Designing a nanobody against an AraC-type helix-turn-helix protein

The target, a bacterial AraC-type helix-turn-helix protein or one domain of it: MSASSFHKHFRAVTSLSPLQFQKQLRLIEARRLMLAAGNTASSAAFAVGYESVPQFTREYRRMFGLPPARDMEAAKEKVRAAA

The starting nanobody: QVQLVESGGGLVQAGGSLRLSCAASGSSISSYNIGWYRQAPGKQRDFLAVINLLGLTYYADSVKGRFTISRDNAKNTAYLQMNSLKVEDTAVYYCAAYSFDDNGRDYWGQGTQVTVSS

Folding the sequences together gives this model.
């Protein structure tokens, strides 16, 4: 599959470039680390390759709708309500 | 690129309700997280609610249970239903659209005034 054909197919399915998709996967892993392993936002950002916590925070918000701290607070509330 | 226009603001008595609209053009609203914010005179802009790309909703504690965010993809419009309004809800209300992309740009509407009288 040519690079051009891959990009066209990938965008048709995902609406993202391959580089944006890789960044999405980093953010998904960072969220998992915070939810499951108890990482702080800064340690999760570092673990997935960010060098700037402010940049991680902005991109995280764009991906998930909330900054990391608010997203973790919301997750705690959902666990409490389900209990 | 998306352009947003808020509407539905106005004067309402305490205890009343208002429904704000955020009409989008230039892009589909389904491609964005949509958030509602407000700013009272002399205060910082406060987060109120967001509906993310997957349709999940989150609220600030100050409005949870009173405000509901939703969207209608067919009308390319998001909404904020505001019930049990209080005088302290008086502010300019803004909607914002943001997505995961390389440029990091948020898109904002011009704002709509909500005034709650006692």
């Amino acid at each position: 599959m040519s690079a051009s054909s891959f990009h066209k197919h990938f965008r048709a399915v995902t609406s993202l470039s391959p580089l944006q998709f890789q960044k999405q996967l980093r953010l998904i892993e960072a969220r998992r680390l915070m939810l499951a392993a108890g990482n702080t936002a800064s340690s999760a950002a570092f673990a997935v390759g960010y060098e700037s916590v402010p940049q991680f925070t902005r991109e995280y918000r764009r991906m998930f709708g909330l900054p990391p701290a608010r997203d973790m607070e919301a997750a705690k509330e959902k666990v409490r309500a389900a209990a | 690129q998306v352009q947003l226009v808020e509407s539905g603001g106005g004067l309402v008595q305490a205890g009343g309700s208002l429904r704000l609209s955020c009409a989008a053009s230039g892009s589909s609203i389904s491609s964005y997280n949509i958030g509602w914010y407000r700013q009272a005179p002399g205060k910082q802009r406060d987060f109120l609610a967001v509906i993310n790309l997957l349709g999940l909703t989150y609220y600030a504690d100050s409005v949870k249970g009173r405000f509901t965010i939703s969207r209608d993809n067919a009308k390319n419009t998001a909404y904020l239903q505001m019930n049990s309004l209080k005088v302290e809800d008086t502010a300019v209300y803004y909607c914002a659209a943001y997505s995961f992309d390389d440029n990091g740009r948020d898109y904002w509407g011009q704002g709509t005034q909500v005034t709650v009288s006692s």

The nanobody sits over a target loop containing Gly65 and Leu66. Its CDR3 loop meets target Arg61 and Arg62 and reaches the helix bearing Gln20, while its CDR2 loop and framework face target Leu66 and the helix that follows. Numbering is sequential along each chain, with no antibody scheme applied.

All structures and binding outcomes here are computed, not measured. Each variant changes residues of the running best, initially the starting nanobody.

1. How is S99Y expected to bind relative to the running best? Binder Ser99, in CDR3, only grazes target Arg62. Prediction: Likely worse, so serine stays. The variant cannot be placed on the target with confidence. An aromatic ring may be awkward here, but there are no reliable contacts to show why.

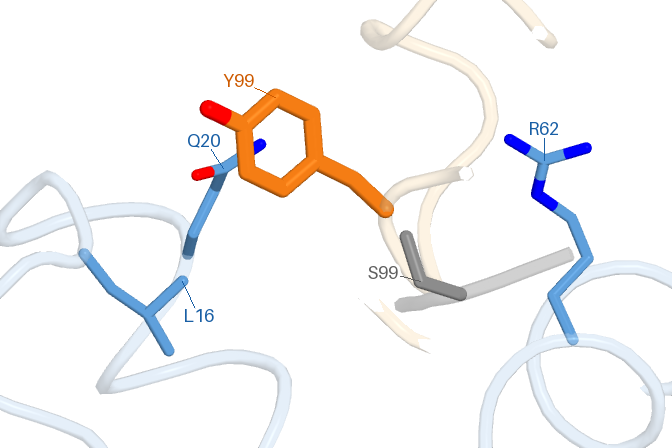
S99Y near target Leu16, Gln20 and Arg62, with the old side chain gray, the new one orange and target residues blue. The close-ups each come from a single predicted structure, whose polar contacts are dashed; the text goes by what most predictions agree on, which may be fewer bonds.

2. Which binds more tightly, D102V or the running best? Binder Asp102, in CDR3, makes only faint contact with target Gln20. Prediction: The running best, by far. No reliable binding arrangement emerges. So slight a contact hardly explains the loss; perhaps branched valine disturbs the loop's shape.

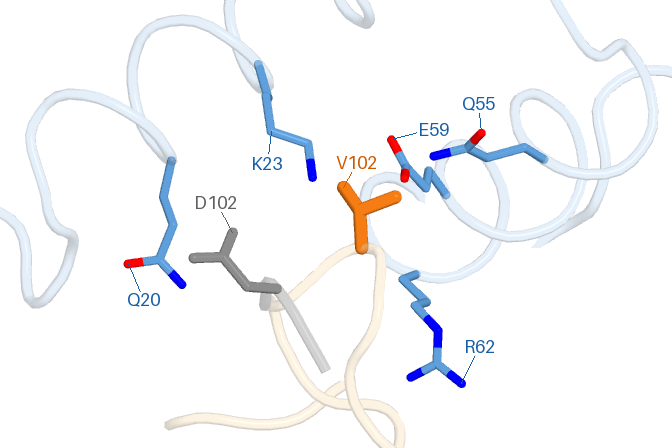
D102V laid onto the earlier design's pose, near target Gln20, Lys23 and Arg62.

3. Would ordering F100V with D106W give a better binder? In CDR3, Phe100 nestles among target Gln20, Lys23, Gln24, Leu27 and Met63, while binder Asp106 forms salt bridges with target Arg61 and Arg62. Prediction: No, a far worse one, whose position on the target is uncertain. Valine offers less packing surface and tryptophan has no negative charge, so either change could be responsible.

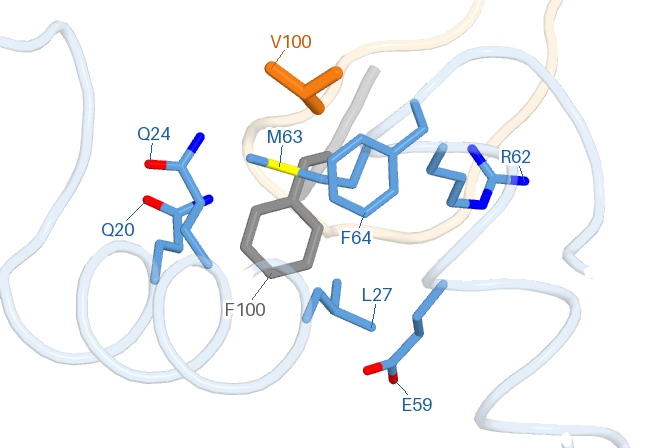
F100V laid onto the earlier design's pose, near target Gln20, Gln24, Leu27 and Met63.

4. N33S with F100R: keep or toss? Binder Asn33, in CDR1, hydrogen-bonds to the target's Arg62 backbone and lies against Gly65, while binder Phe100 rests by target Leu27 and Met63. Prediction: Toss; binding worsens greatly, and no dependable complex is found. Arginine probably suits the partly nonpolar patch poorly, though the serine may share the blame.

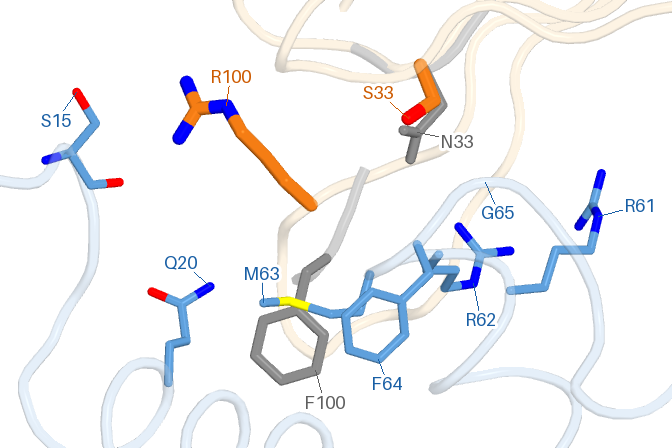
F100R and N33S laid onto the earlier design's pose, near target Gln20, Arg62, Met63 and Gly65.

5. What is the expected outcome of N33H with S99G? Binder Asn33 contacts target Arg62 and Gly65, and binder Ser99 brushes that same arginine. Prediction: Likely improved binding, making this the running best. His33 hydrogen-bonds to the target backbone at Arg62, Met63 and Gly65 and presses against Phe64 and Gly65. Gly99 adds a backbone hydrogen bond to target Arg62, although binder Val50 loses contact with target Gly65. Histidine's polar ring seems suited to this exposed backbone, but neither change is tested alone.

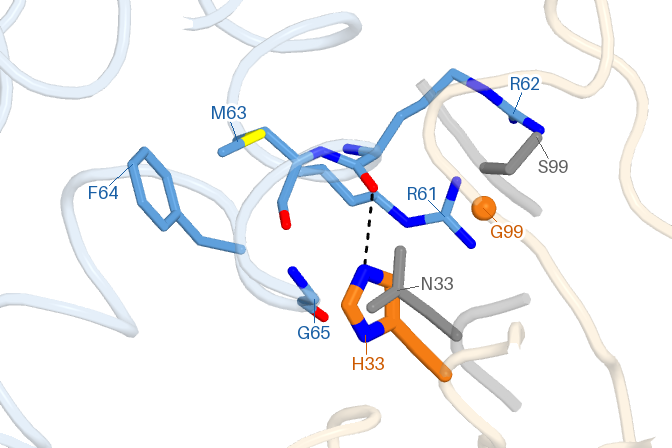
N33H and S99G beside the target stretch from Arg61 to Gly65.

6. Between N52R and the running best, which holds the target more tightly? Binder Asn52, in CDR2, hydrogen-bonds to the backbone of target Phe64. Prediction: The N52R variant, which is carried forward. Arg52 lies along target Gly65 and Leu66 and forms a salt bridge with Asp71, suggesting that both length and charge help. Elsewhere, binder Asp102 pairs with target Arg11, while some CDR3 contacts with target Arg62 fade.

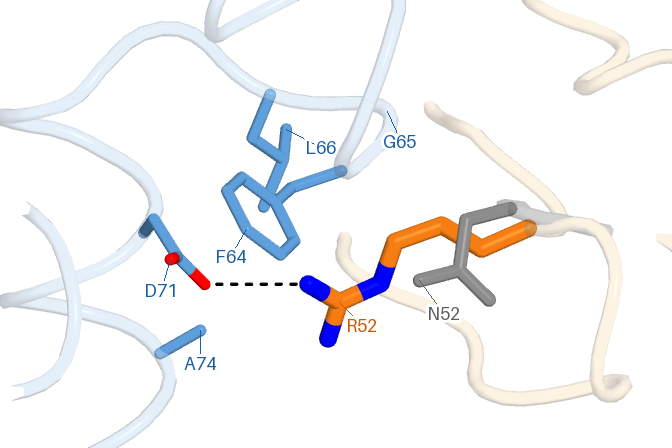
N52R with target Phe64, Gly65, Leu66 and Asp71.

7. Would R105Q be a better binder to order? Binder Arg105, in CDR3, hydrogen-bonds through its backbone to target Arg62. Prediction: No, an equivalent one, so arginine stays. Gln105 makes the same bond, which plausibly needs no particular side chain. A new salt bridge from binder Asp101 to target Arg62 brings no evident advantage.

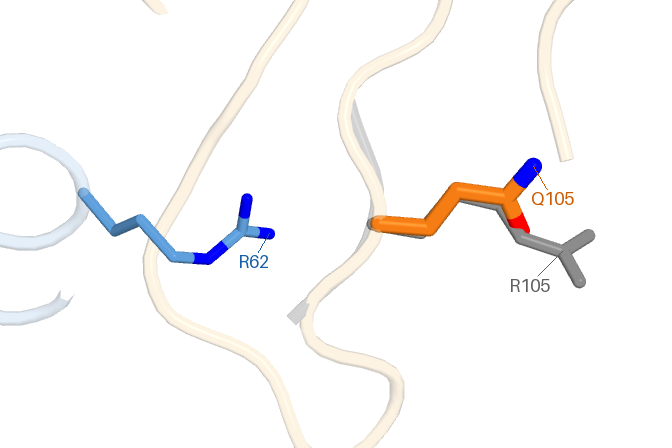
R105Q beside target Arg62.

8. V50S: keep or toss, for binding? Binder Val50, in CDR2, rests against target Leu66. Prediction: Toss; binding is much weaker. Ser50 scarcely reaches target Gly65 and Leu66, and binder Phe47 also loses its hold on that leucine. A small polar side chain probably breaks up this hydrophobic cluster.

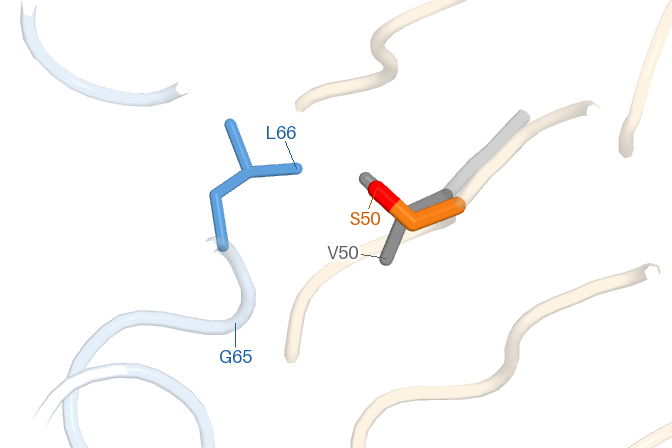
V50S beside target Gly65 and Leu66.

9. How should Y98L fare against the running best? Binder Tyr98, in CDR3, lies against target Arg61 and Gly65 and hydrogen-bonds to the latter's backbone. Prediction: Binding is likely much impaired, so tyrosine stays. Leu98 retains only the Arg61 contact, and binder Phe100 loses a backbone hydrogen bond with target Arg62. Leucine apparently lacks the reach and hydroxyl needed to engage the target loop.

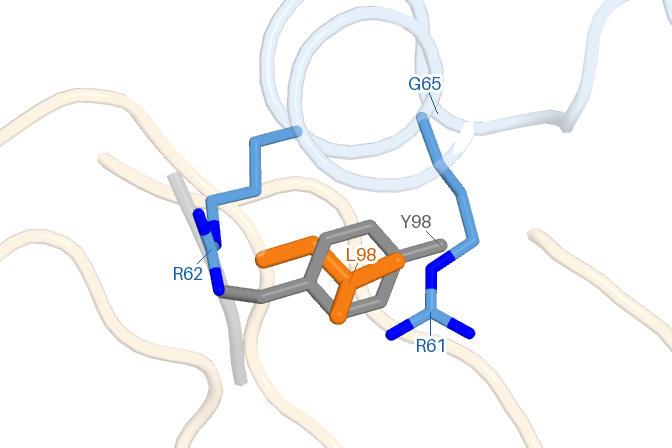
Y98L with target Arg61, Arg62 and Gly65.

10. Which is the tighter binder, D102Y or the running best? Binder Asp102 now has a salt bridge with target Arg11, plus packing and a hydrogen bond with Gln20. Prediction: Neither; they look equivalent, and aspartate stays. Tyr102 keeps only the packing against target Gln20. The salt bridge therefore seems dispensable, and lost charge alone is unlikely to explain the earlier D102V result.

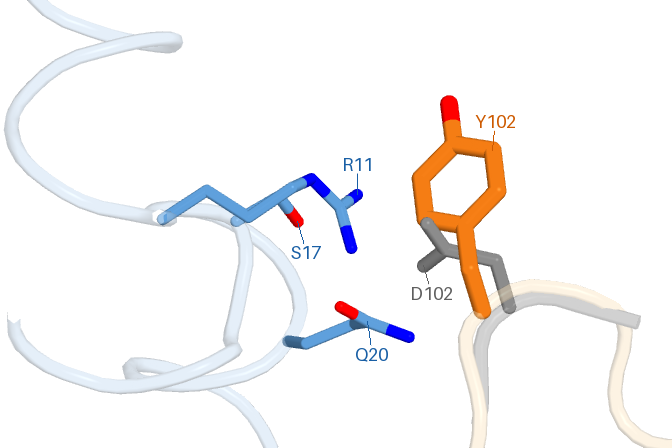
D102Y with target Arg11, Ser17 and Gln20.

11. Would ordering L56D improve on the running best? Binder Leu56, in CDR2, just skims target Lys78. Prediction: Yes, it binds better and becomes the running best. Asp56 settles against that lysine in a salt bridge, the likely source of the gain. Binder Arg52 also adds a hydrogen bond to the target's Phe64 backbone, and binder Tyr58 reaches target Glu77.

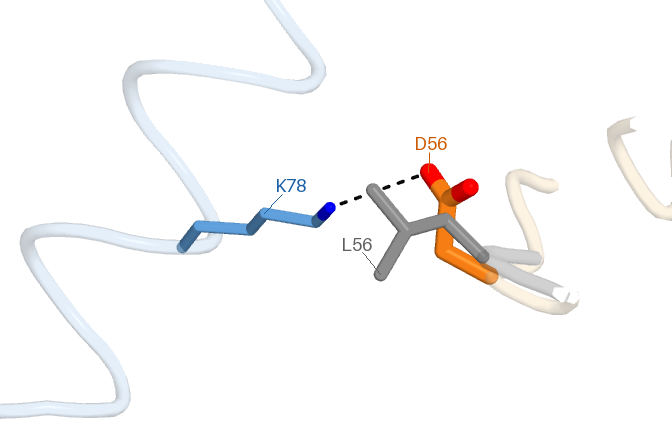
L56D beside target Lys78.

12. Keep or toss R52F? Binder Arg52 pairs with target Asp71, bonds to the Phe64 backbone and covers Gly65 and Leu66, close to the target's positively charged Arg31 and Lys78. Prediction: Toss; binding falls sharply. Phe52 still covers target Gly65 and Leu66, but the nanobody shifts and its Asp56 loses the salt bridge with target Lys78. Arginine's polar contacts seem to outweigh any nearby repulsion.

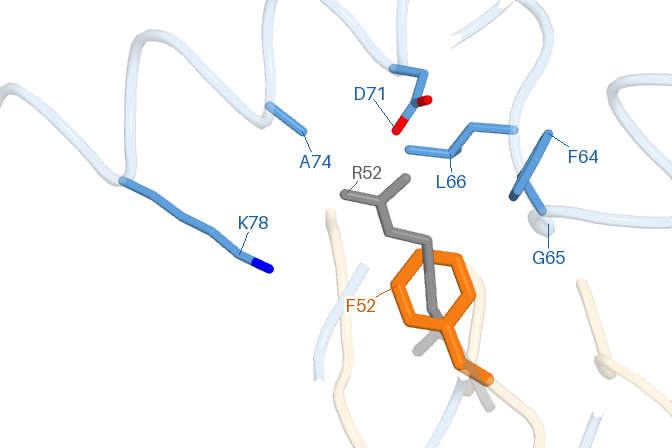
R52F with target Gly65, Leu66, Asp71 and Lys78.

13. What should D101T with R105G do to binding? In CDR3, Asp101 and Arg105 lightly touch target Gln20 and Arg62, respectively. Prediction: Binding is likely comparable, and the running best stands. Thr101 grazes target Leu16 and Gln20, and Gly105 grazes target Arg62. Both positions appear peripheral, with little to gain or lose from these side chains.

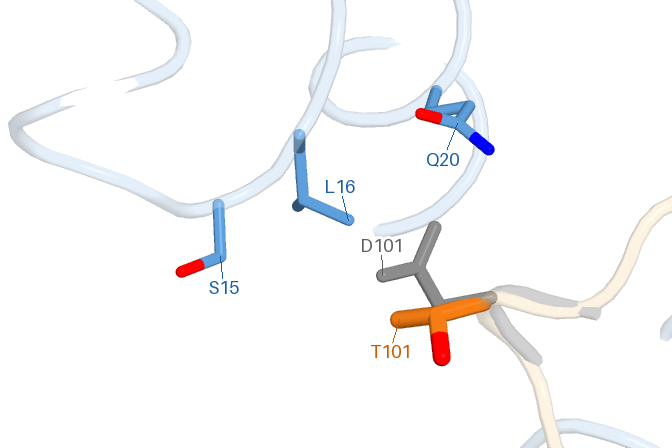
D101T near target Ser15, Leu16 and Gln20.

14. Does Y98R or the running best bind more tightly? Binder Tyr98 spans target Arg61 and Gly65. Prediction: The running best, by a wide margin. Arg98 touches target Arg61, bringing like charges together, and no longer engages Gly65. Binder His33 and Tyr37 lose hydrogen bonds to target Arg62 and Arg61, respectively. Repulsion may add to the cost of losing tyrosine's fit.

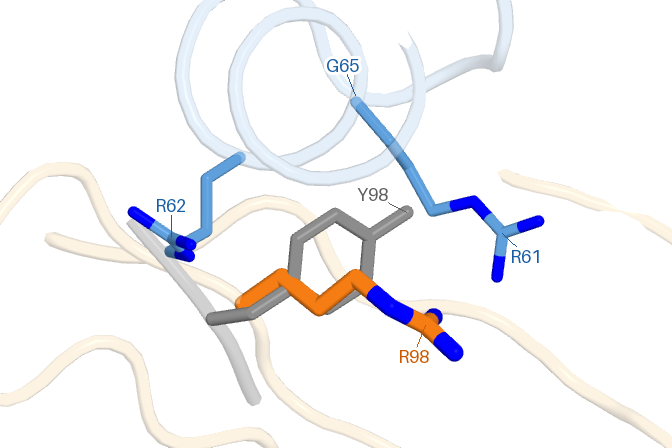
Y98R with target Arg61, Arg62 and Gly65.

15. Would an order for Y58W with G99I yield a better binder? Binder Tyr58, in CDR2, lies across target Leu66, Arg70, Glu73, Ala74 and Glu77, while binder Gly99 hardly meets target Arg62. Prediction: No, an equivalent one; neither change is kept. Trp58 holds target Leu66, Arg70 and Ala74, and Ile99 makes little contact. Another aromatic ring seems to serve at 58, and glycine appears unnecessary at 99 in this pairing.

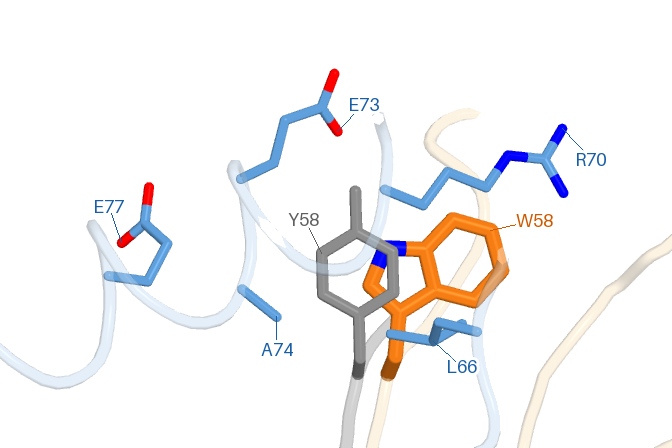
Y58W with target Leu66, Arg70, Glu73, Ala74 and Glu77.

16. Is Y98D one to keep or toss? Binder Tyr98 leans on target Arg61 and bonds to the Gly65 backbone. Prediction: Toss; binding worsens greatly. Asp98 gains a salt bridge with target Arg61 but loses Gly65, and binder His33 and Tyr37 again lose hydrogen bonds. With nonpolar, positive and negative replacements all faring badly, tyrosine's shape and hydrogen bonding probably matter more than charge.

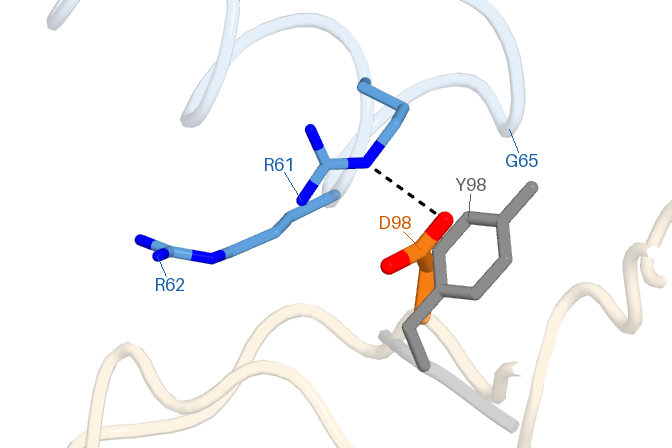
Y98D with target Arg61, Arg62 and Gly65.

17. How is S28T with D106N expected to compare? Binder Ser28, in CDR1, has no lasting target contact, while binder Asp106 pairs with target Arg61 and Arg62. Prediction: Binding is likely impaired, so the running best stands. Asn106 offers a hydrogen bond to target Arg61 in place of the salt bridges. Since Thr28 also lacks steady contact, lost charge is the likelier cause, though it is not isolated.

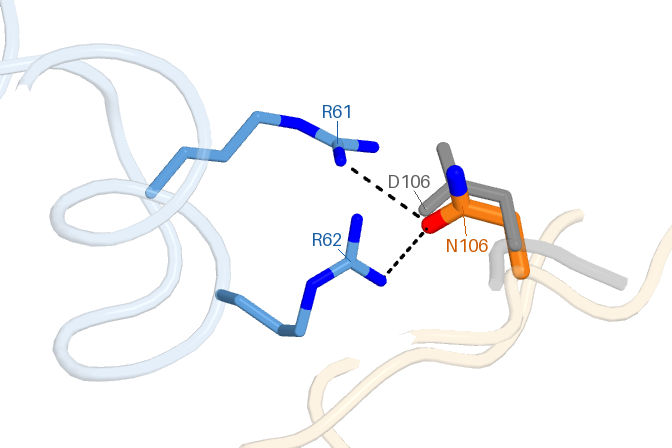
D106N beside target Arg61 and Arg62.

18. Which binds more tightly, Y58W with D101G or the running best? Binder Tyr58 covers target Leu66 and the following helix, and binder Asp101 brushes target Gln20. Prediction: Neither; they look alike, and the running best stays. Trp58 preserves the packing and hydrogen-bonds to target Glu77, while the Gly101 backbone bonds to target Gln20. Binder Arg52 loses contact with target Leu66, possibly offsetting these additions.

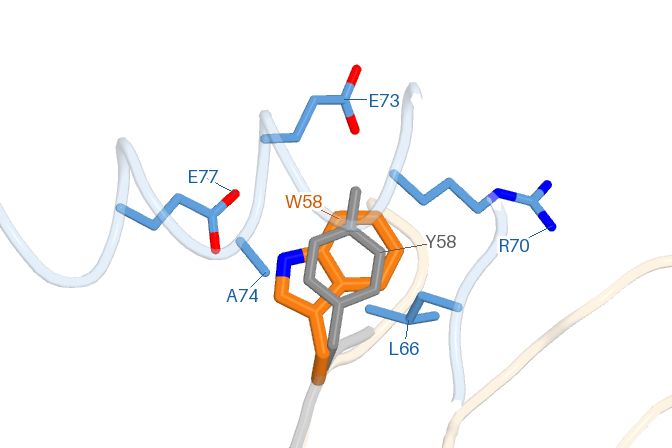
Y58W near target Leu66, Arg70, Ala74 and Glu77.

19. Would ordering R52V with R105D give a better binder? Binder Arg52 follows the target loop and pairs with Asp71, while binder Arg105 skims target Arg62. Prediction: No, a worse one, so neither change is kept. Val52 touches only target Gly65, and binder Phe47 and Val50 lose target Leu66. Asp105 bonds through its backbone to target Arg62. Since position 105 tolerates other changes, losing Arg52 is the more plausible cause.

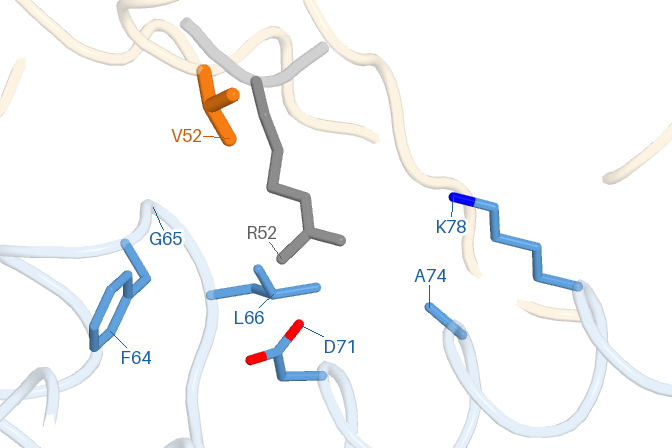
R52V with target Gly65, Leu66, Asp71 and Lys78.

The best design overall is variant 11, carrying N33H, N52R, L56D and S99G. It is predicted to bind far better than the start, with moderate confidence in the modelled interface.

Its sequence: QVQLVESGGGLVQAGGSLRLSCAASGSSISSYHIGWYRQAPGKQRDFLAVIRLLGDTYYADSVKGRFTISRDNAKNTAYLQMNSLKVEDTAVYYCAAYGFDDNGRDYWGQGTQVTVSS

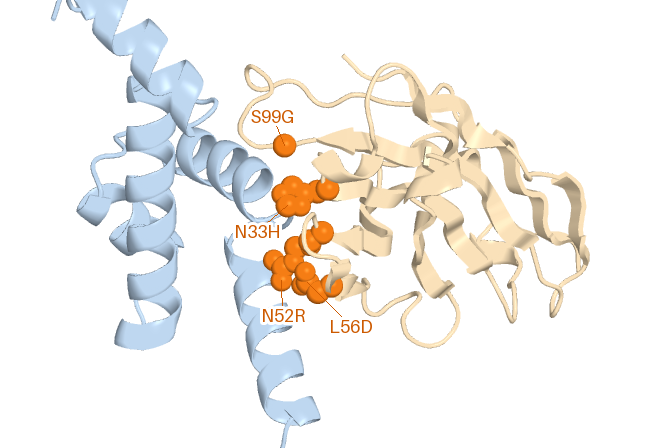
The whole final complex, with the target pale blue, the binder pale orange and side chains that differ from the start as orange spheres.

What does this target want from a binder? The predictions favor a close fit around its Gly65 and Leu66 loop. Binder His33, introduced together with Gly99, and Tyr98 supply rings that hydrogen-bond to the target backbone. Binder Phe47, Val50 and an aromatic residue at 58 cover target Leu66. Binder Phe100 appears to suit the patch around target Leu27 and Met63, although it is only replaced alongside other changes.

Around that core, the predictions favor complementary charges: a long, positive Arg52 for target Asp71, an acidic Asp56 for target Lys78, and an acidic Asp106 for target Arg61 and Arg62. Binder positions 101 and 105 look permissive, while 99 and 102 accept only some replacements. The changes to avoid, on these predictions, are serine at 50, tyrosine at 99, valine at 102, nonpolar replacements for Arg52, loss of the Phe100 ring or Asp106 charge, and giving up Tyr98, even for a new salt bridge.